The binder covers a surface of a MIP18 family-like domain-containing protein from the TACK group of archaea, where a proline-rich loop meets neighbouring helices. All structures here are models, and every effect on binding is a prediction drawn from them.

Target: MASDEVILRVKSALKIVYDPEIPVNVVDLGLIRDMRLEDDSLIIRMVMTAPGCPYEGYIAEMVRDAARAAAPELKDVRVEMENFPPWTPYEMTEEGRREFRERAGYDIMDAFIQRWGSKENYYEMVKKYLGIE

Starting binder: QRLLSDEEFARLAEVNLERSEEYLRFYRGEDPAMAAAIRRIMRYFLDYFGKRSGDEELVRRLARKFLP

Modelled complex:
Amino acid sequence: MASDEVILRVKSALKIVYDPEIPVNVVDLGLIRDMRLEDDSLIIRMVMTAPGCPYEGYIAEMVRDAARAAAPELKDVRVEMENFPPWTPYEMTEEGRREFRERAGYDIMDAFIQRWGSKENYYEMVKKYLGIE
Amino acid sequence: QRLLSDEEFARLAEVNLERSEEYLRFYRGEDPAMAAAIRRIMRYFLDYFGKRSGDEELVRRLARKFLP
């Protein structure tokens, strides 16, 4: 009960954190893959919108900052970055897709499909880029 | 590989800062820790934008506007 409340409070606060490459918050992008409490430490598992991004440290710091501010009772906040599976627009909320369309003037999913054909094609390209499988 | 072109990114950077300023106005005075976090987030974004775009004049203008 109390752990669920902390997690929900932090997740709501993470909406202040925007991806520097895609003008949508990290929650509506679907970048937050898991949040769990271990003792009084919060572990946030997340992914970047671009594989191999050299600036992932910026996002991690922003997420830690927002979480610590929203839940000062936490002993610690850690961010674990995942490289695979890569993020795709399929992970976005309806609100995130709508906000992107209003701001950019086109549908991010349409652009993704036009460029890659499918998320499976994209996954194969990312595997080669990252040197896995 | 980036989904937004450099031009699209530059155009939308100010929109992100405007939203952050709205959050800042909401939290200022009521939640100083959140306000401080939002200011740090805006500084991180501007630093990233400067490195990404190389447009130092635009970065200075945005910084004067949003982080006086």

The 68-residue binder lays its first helix along the target's Y18, P23 and R103. Its second helix runs from target I16 and A69, past D65, M62 and Y58, to Y55 and E21. Mutations are always in the binder. Each design is built on, and compared with, the working design, meaning the best so far.

## Design 1: E8M and N16H

Both mutations are in the first helix, where E8 grazes target Y106 and N16 packs against target Y18 and P23. With them introduced, predicted affinity falls.

M8 reaches target A104, and H16 keeps the old packing while hydrogen bonding to the target's D19 backbone. Binder R11, however, loses its bond to the target's R103 backbone. The contacts do not clearly explain the decline.

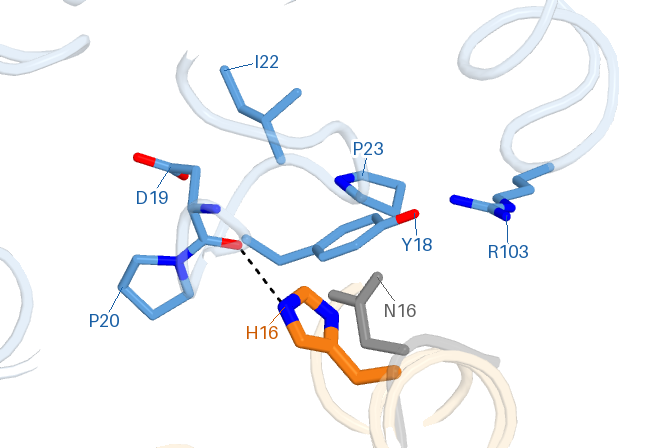
N16H near target Y18, D19, P23 and R103, with the old side chain gray, the new one orange and target residues blue. Dashes in these pictures mark polar contacts in a single prediction; the discussion ignores those that don't recur across predictions.

## Design 2: M34Q and I41L

In the second helix, M34 rests on target I16, A69 and A70, and I41 on target I16 and M62. The prediction classes this mutant as strongly affinity-reducing.

The model cannot place the binder with confidence. A polar glutamine may suit this greasy patch poorly, or leucine may be the wrong shape for it.

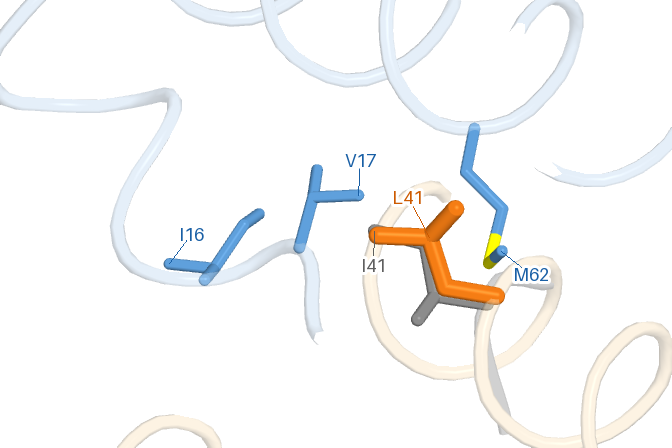
I41L overlaid on the earlier design's pose, with target I16, V17 and M62.

## Design 3: L12I and F45Q

L12, in the first helix, packs against target P23 and R103, while F45, in the second, covers target P20. This variant is predicted to bind far better and becomes the working design.

I12 now lies on target E21 and P23, Q45 only brushes target M62, and binder L4 gains contact with target E21. The binder may sit more comfortably against the loop, though neither mutation can be credited alone.

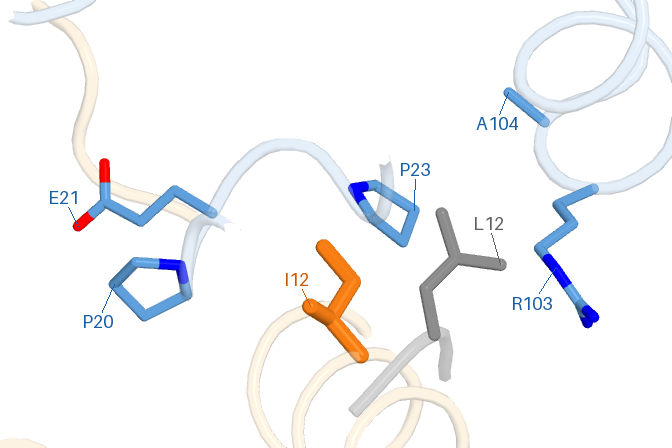
L12I beside target P20, E21, P23 and R103.

## Design 4: L4M and D47F

L4, in the N-terminal tail, touches target E21. D47, in the second helix, packs against target Y58 and hydrogen bonds to it. The variant is expected to bind less strongly than the working design.

M4 keeps its contact, but F47 hardly reaches Y58, and binder K51 loses its bond to that tyrosine. Looser packing around Y58 may contribute.

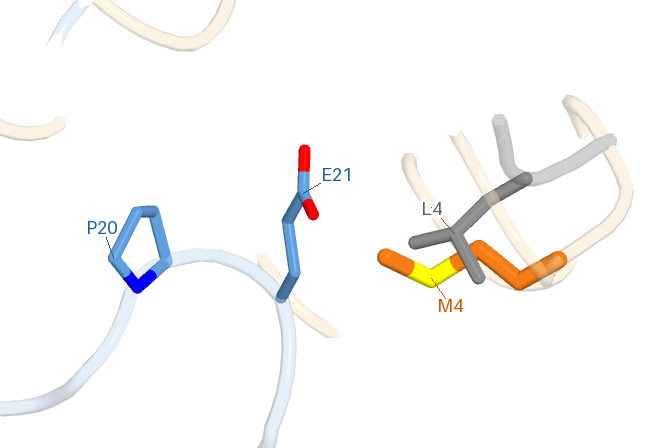
L4M next to target P20 and E21.

## Design 5: N16Q and Y44N

N16 now packs on target Y18 and bonds to the target's D19 backbone. Y44, in the second helix, spans target Y58, E61 and M62. Given these mutations, modelled binding drops sharply.

The pose shifts and neither new residue holds a steady contact. Binder R40 stops packing on target D65, and binder D47 leaves target Y58. Glutamine's extra carbon could misplace the amide that reads the loop backbone, although Y44N may also play a part.

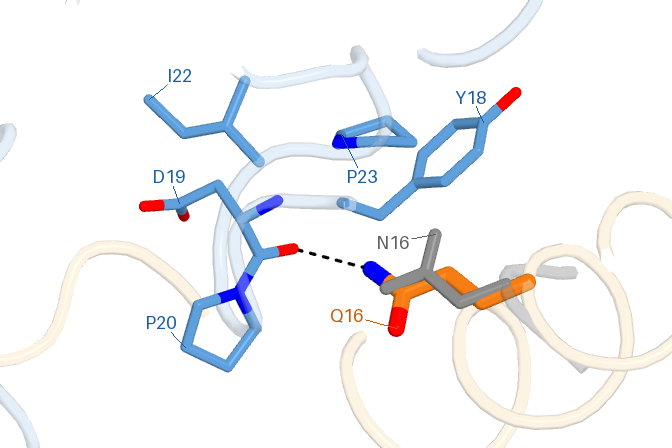
N16Q beside target Y18, D19, P20 and P23.

## Design 6: V15P and I38V

V15, in the first helix, packs against target R103, and I38, in the second, skims target I16. With both replaced, predicted affinity falls.

V38 packs on I16, but P15 scarcely meets R103, and binder N16 trades target Y18 and D19 for a bond to R103. Proline cannot donate a backbone hydrogen bond, so it may distort the helix that presents N16.

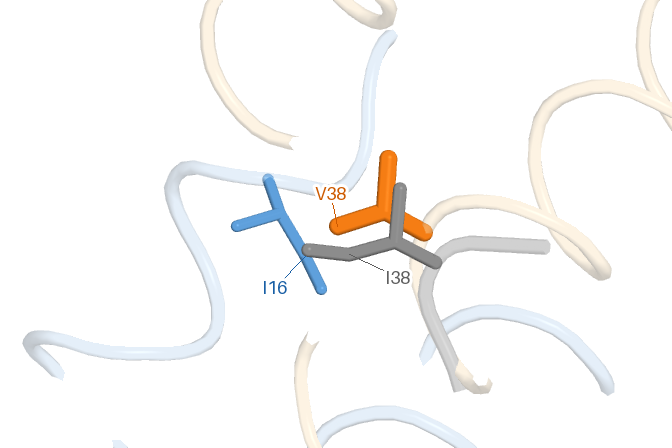
I38V next to target I16.

## Design 7: I38L and Y48F

I38 sits at the edge of target I16. Y48, further along the second helix, packs on target P20, Y55 and Y58 and hydrogen bonds to target E21. The mutant is computed to be affinity-reducing.

L38 packs on I16, and F48 keeps the ring contacts but has no hydroxyl for E21. That missing bond is a plausible cause. So is losing I38, since both replacements appear in designs predicted to be weaker.

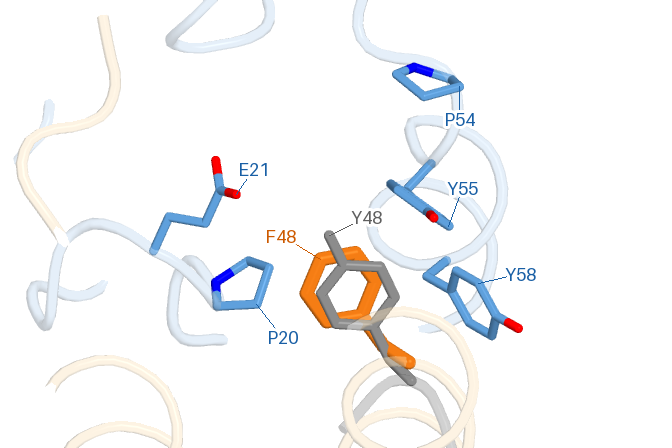
Y48F among target P20, E21, Y55 and Y58.

## Design 8: R40M and Y44M

R40, in the second helix, forms a salt bridge with target D65, and Y44 covers target Y58, E61 and M62. This variant is predicted to bind no differently, so the working design stands.

M40 gives up the salt bridge, while M44 touches the same residues as the tyrosine. Apparently neither the charge pair nor the aromatic ring is essential.

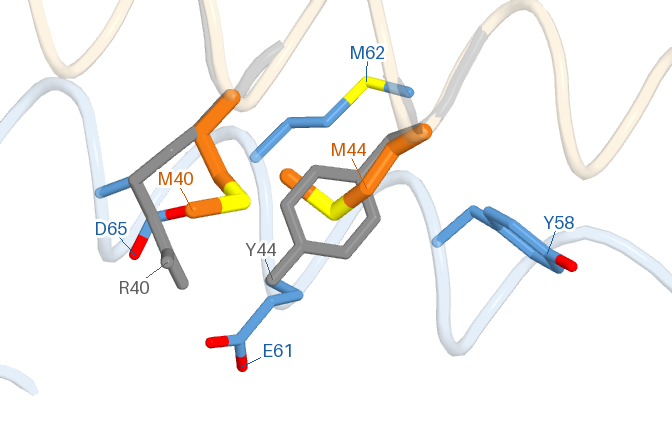
Y44M and R40M facing target Y58, E61, M62 and D65.

## Design 9: V15W and R52V

V15 touches target R103, and R52, late in the second helix, forms a salt bridge with target E21. The variant is expected to bind more strongly and takes over as the working design.

W15 spreads across target Y18, P23 and R103, and V52 exchanges the salt bridge for packing on target Y55. A broad indole suits ring and arginine surfaces, and either mutation could help by burying more nonpolar area.

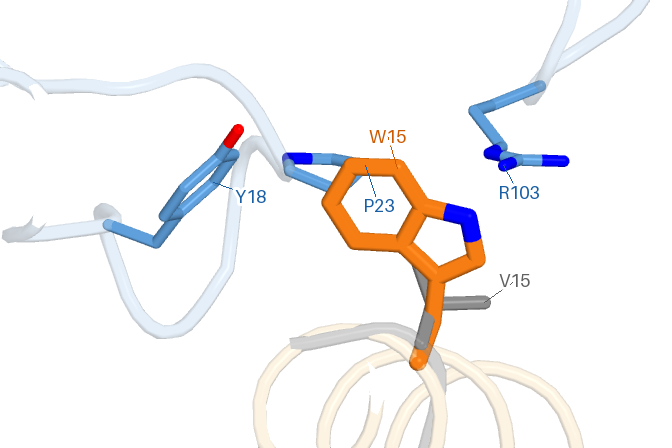
V15W against target Y18, P23 and R103.

## Design 10: Q1G and R19K

Q1, at the tip of the tail, brushes target E21. R19, in the first helix, packs on target Y18 close to the like charge of target R103. Modelled binding stays level, and the mutations are not kept.

G1 has no steady contact, and K19 preserves both the packing and the nearby charge, so little seems to change.

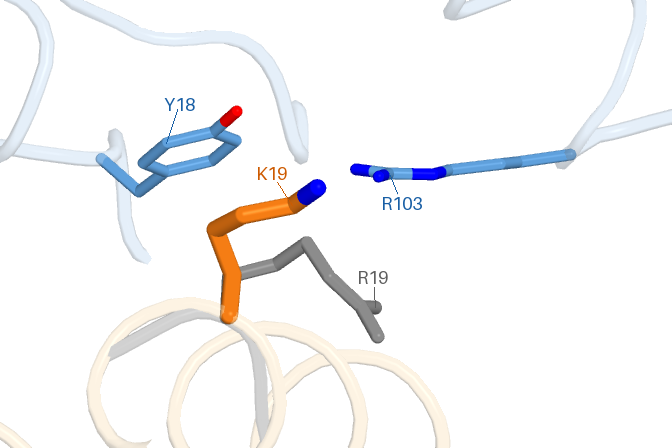
R19K near target Y18 and R103.

## Design 11: R19K and K51D

R19 again starts on target Y18. K51, in the second helix, packs on target Y55 and hydrogen bonds to target Y58. Predicted affinity holds steady, leaving the working design unchanged.

K19 only grazes Y18. D51 packs on both Y55 and Y58 and bonds to Y58, while binder D47 loses its bond there. A tyrosine hydroxyl can donate or accept, which may explain why either charge serves.

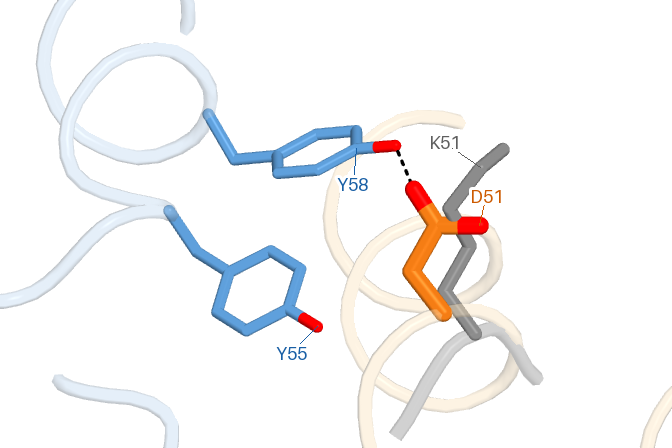
K51D beside target Y55 and Y58.

## Design 12: R19K and E21L

R19 lies against target Y18, whereas the binder's own E21, also in the first helix, has no steady target contact. The prediction classes the mutant as affinity-neutral, and it is set aside.

K19 still packs on Y18 and L21 stays off the interface. Binder K51 loses its bond to target Y58 at no evident cost.

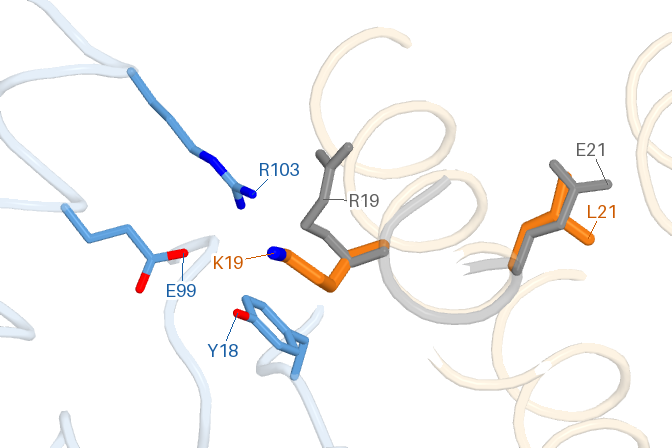
R19K and E21L with target Y18, E99 and R103.

## Design 13: Q1Y and A37G

Q1 has only a glancing contact with target E21, and A37, in the second helix, packs against target D65. This variant is predicted to bind far worse.

Y1 brushes target E21 and A50, while G37 loses D65 and just reaches target A69. Glycine removes a close-fitting methyl group and tends to loosen helices, making it the likelier cause.

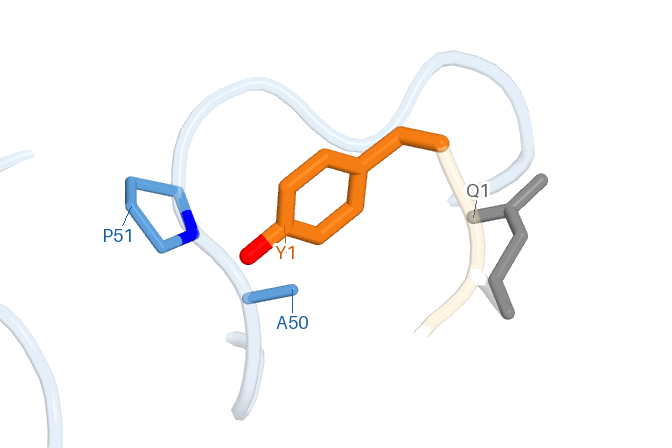
Q1Y near target A50 and P51, with the old binder overlaid on the new pose.

## Design 14: F9E and M34F

F9, in the first helix, packs on target E21, and M34 now rests on target A69 and A70. The variant is expected to bind much less strongly than the working design.

E9 makes no steady contact, perhaps repelled by the target glutamate. F34 reaches target A13, I16 and A69, but binder A37 comes off target D65, suggesting that the rigid ring props the helix away.

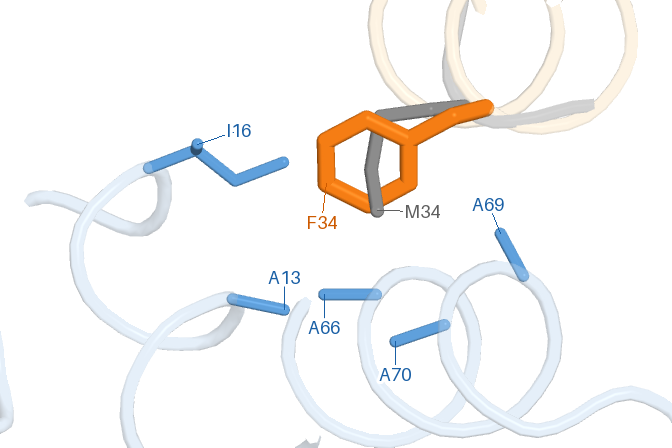
M34F among target A13, I16, A69 and A70.

## Design 15: W15E and Y44N

W15 covers target Y18, P23 and R103, and Y44 covers target Y58, E61 and M62. Given both mutations, modelled binding stays about level, and the working design is retained.

E15 forms a salt bridge with R103, and N44 still touches Y58 and M62. Binder N16 bonds to R103 and binder R19 pairs with target E99. These polar gains may offset the lost packing and the lost bonds from binder D47 and K51 to Y58. Tolerance of Y44N here points toward N16Q in design 5, although the backgrounds differ.

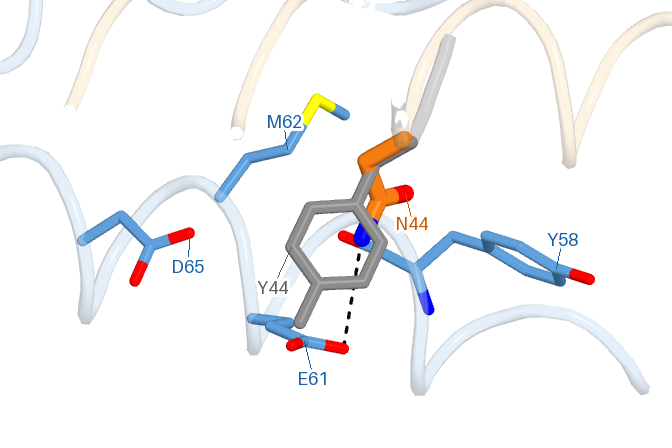
Y44N facing target Y58, E61, M62 and D65.

## Design 16: Q1V and A37G

Q1 skims target E21, and A37 sits against target D65. With these mutations introduced, predicted affinity falls.

V1 has no steady contact, and G37 only grazes target D65 and A69. A37G is shared with design 13, which strengthens the suspicion that the alanine matters.

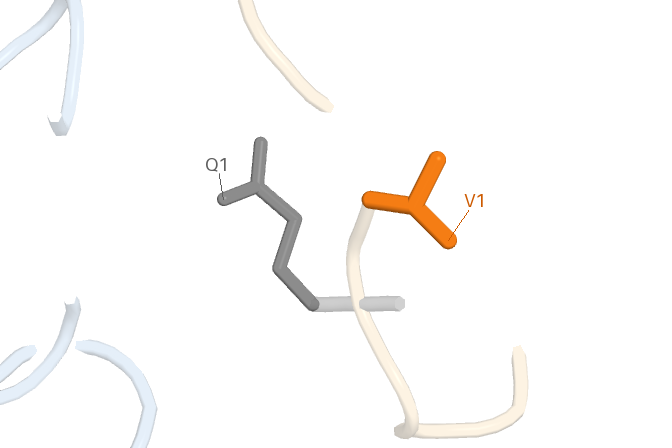
Q1V with the old binder overlaid on the new pose and no target residue close enough to draw.

## Design 17: I41F and K51W

I41 packs between target I16 and M62, while K51 touches target Y55 and bonds to target Y58. The mutant is computed to be strongly affinity-reducing.

F41 adds contacts with target V17 and Y18, but W51 finds no steady partner. Binder A37 leaves target D65, and binder D47 leaves Y58. The added bulk probably unseats the second helix.

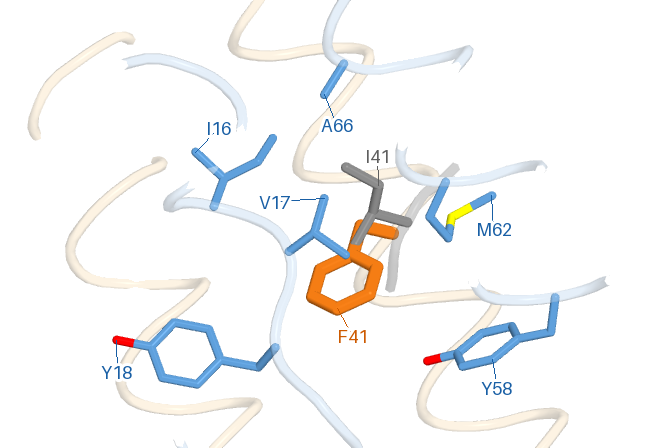
I41F among target I16, V17, Y18 and M62.

## Design 18: Q1M and I12L

Q1 lightly touches target E21. I12 packs on target E21 and P23, and its mutation restores the starting leucine. This variant is predicted to bind worse.

M1 has no steady contact. L12 touches the same residues as isoleucine, but binder N16 stops packing on target Y18. Together with design 3, this suggests that isoleucine's shape seats the first helix better, though Q1M could contribute.

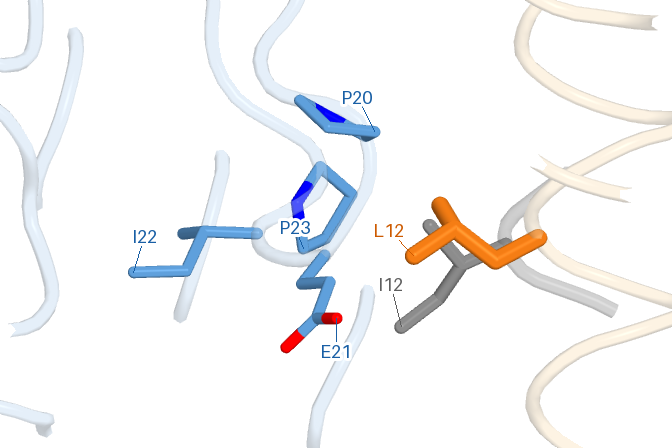
I12L beside target P20, E21 and P23.

## The resulting binder

The best design overall is design 9, carrying L12I, V15W, F45Q and R52V. It is predicted to bind far better than the starting binder, with a confidently modelled interface.

Final binder: QRLLSDEEFARIAEWNLERSEEYLRFYRGEDPAMAAAIRRIMRYQLDYFGKVSGDEELVRRLARKFLP

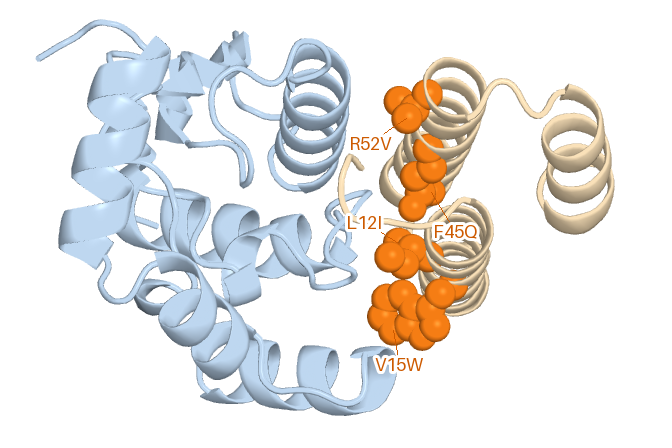
The final complex, with the target pale blue, the binder pale orange and side chains that differ from the start as orange spheres.

## What the target wants

Every design pairs two mutations, so preferences at single positions are inferences. Along the target's Y18 to P23 loop, the predictions favor isoleucine at binder position 12 and asparagine at 16, within reach of the target's D19 backbone. Position 15 suits tryptophan, although a glutamate pairing with target R103 appears workable.

On the second helix, they favor a close fit to target I16, M62, D65 and A69: flexible, nonpolar M34, small A37, and branched I38 and I41. Further along, they favor D47 packed on target Y58, Y48 with its hydroxyl on target E21, and V52 on target Y55. Binder positions 19, 40 and 44 look more forgiving, and 51 accepts either charge.

The predictions disfavor proline at 15, glycine at 37, glutamine at 16 or 34, an acid at 9, and large aromatic rings at 34, 41, 47 or 51. Extra contacts seem to offer little when they come at the cost of either helix's fit.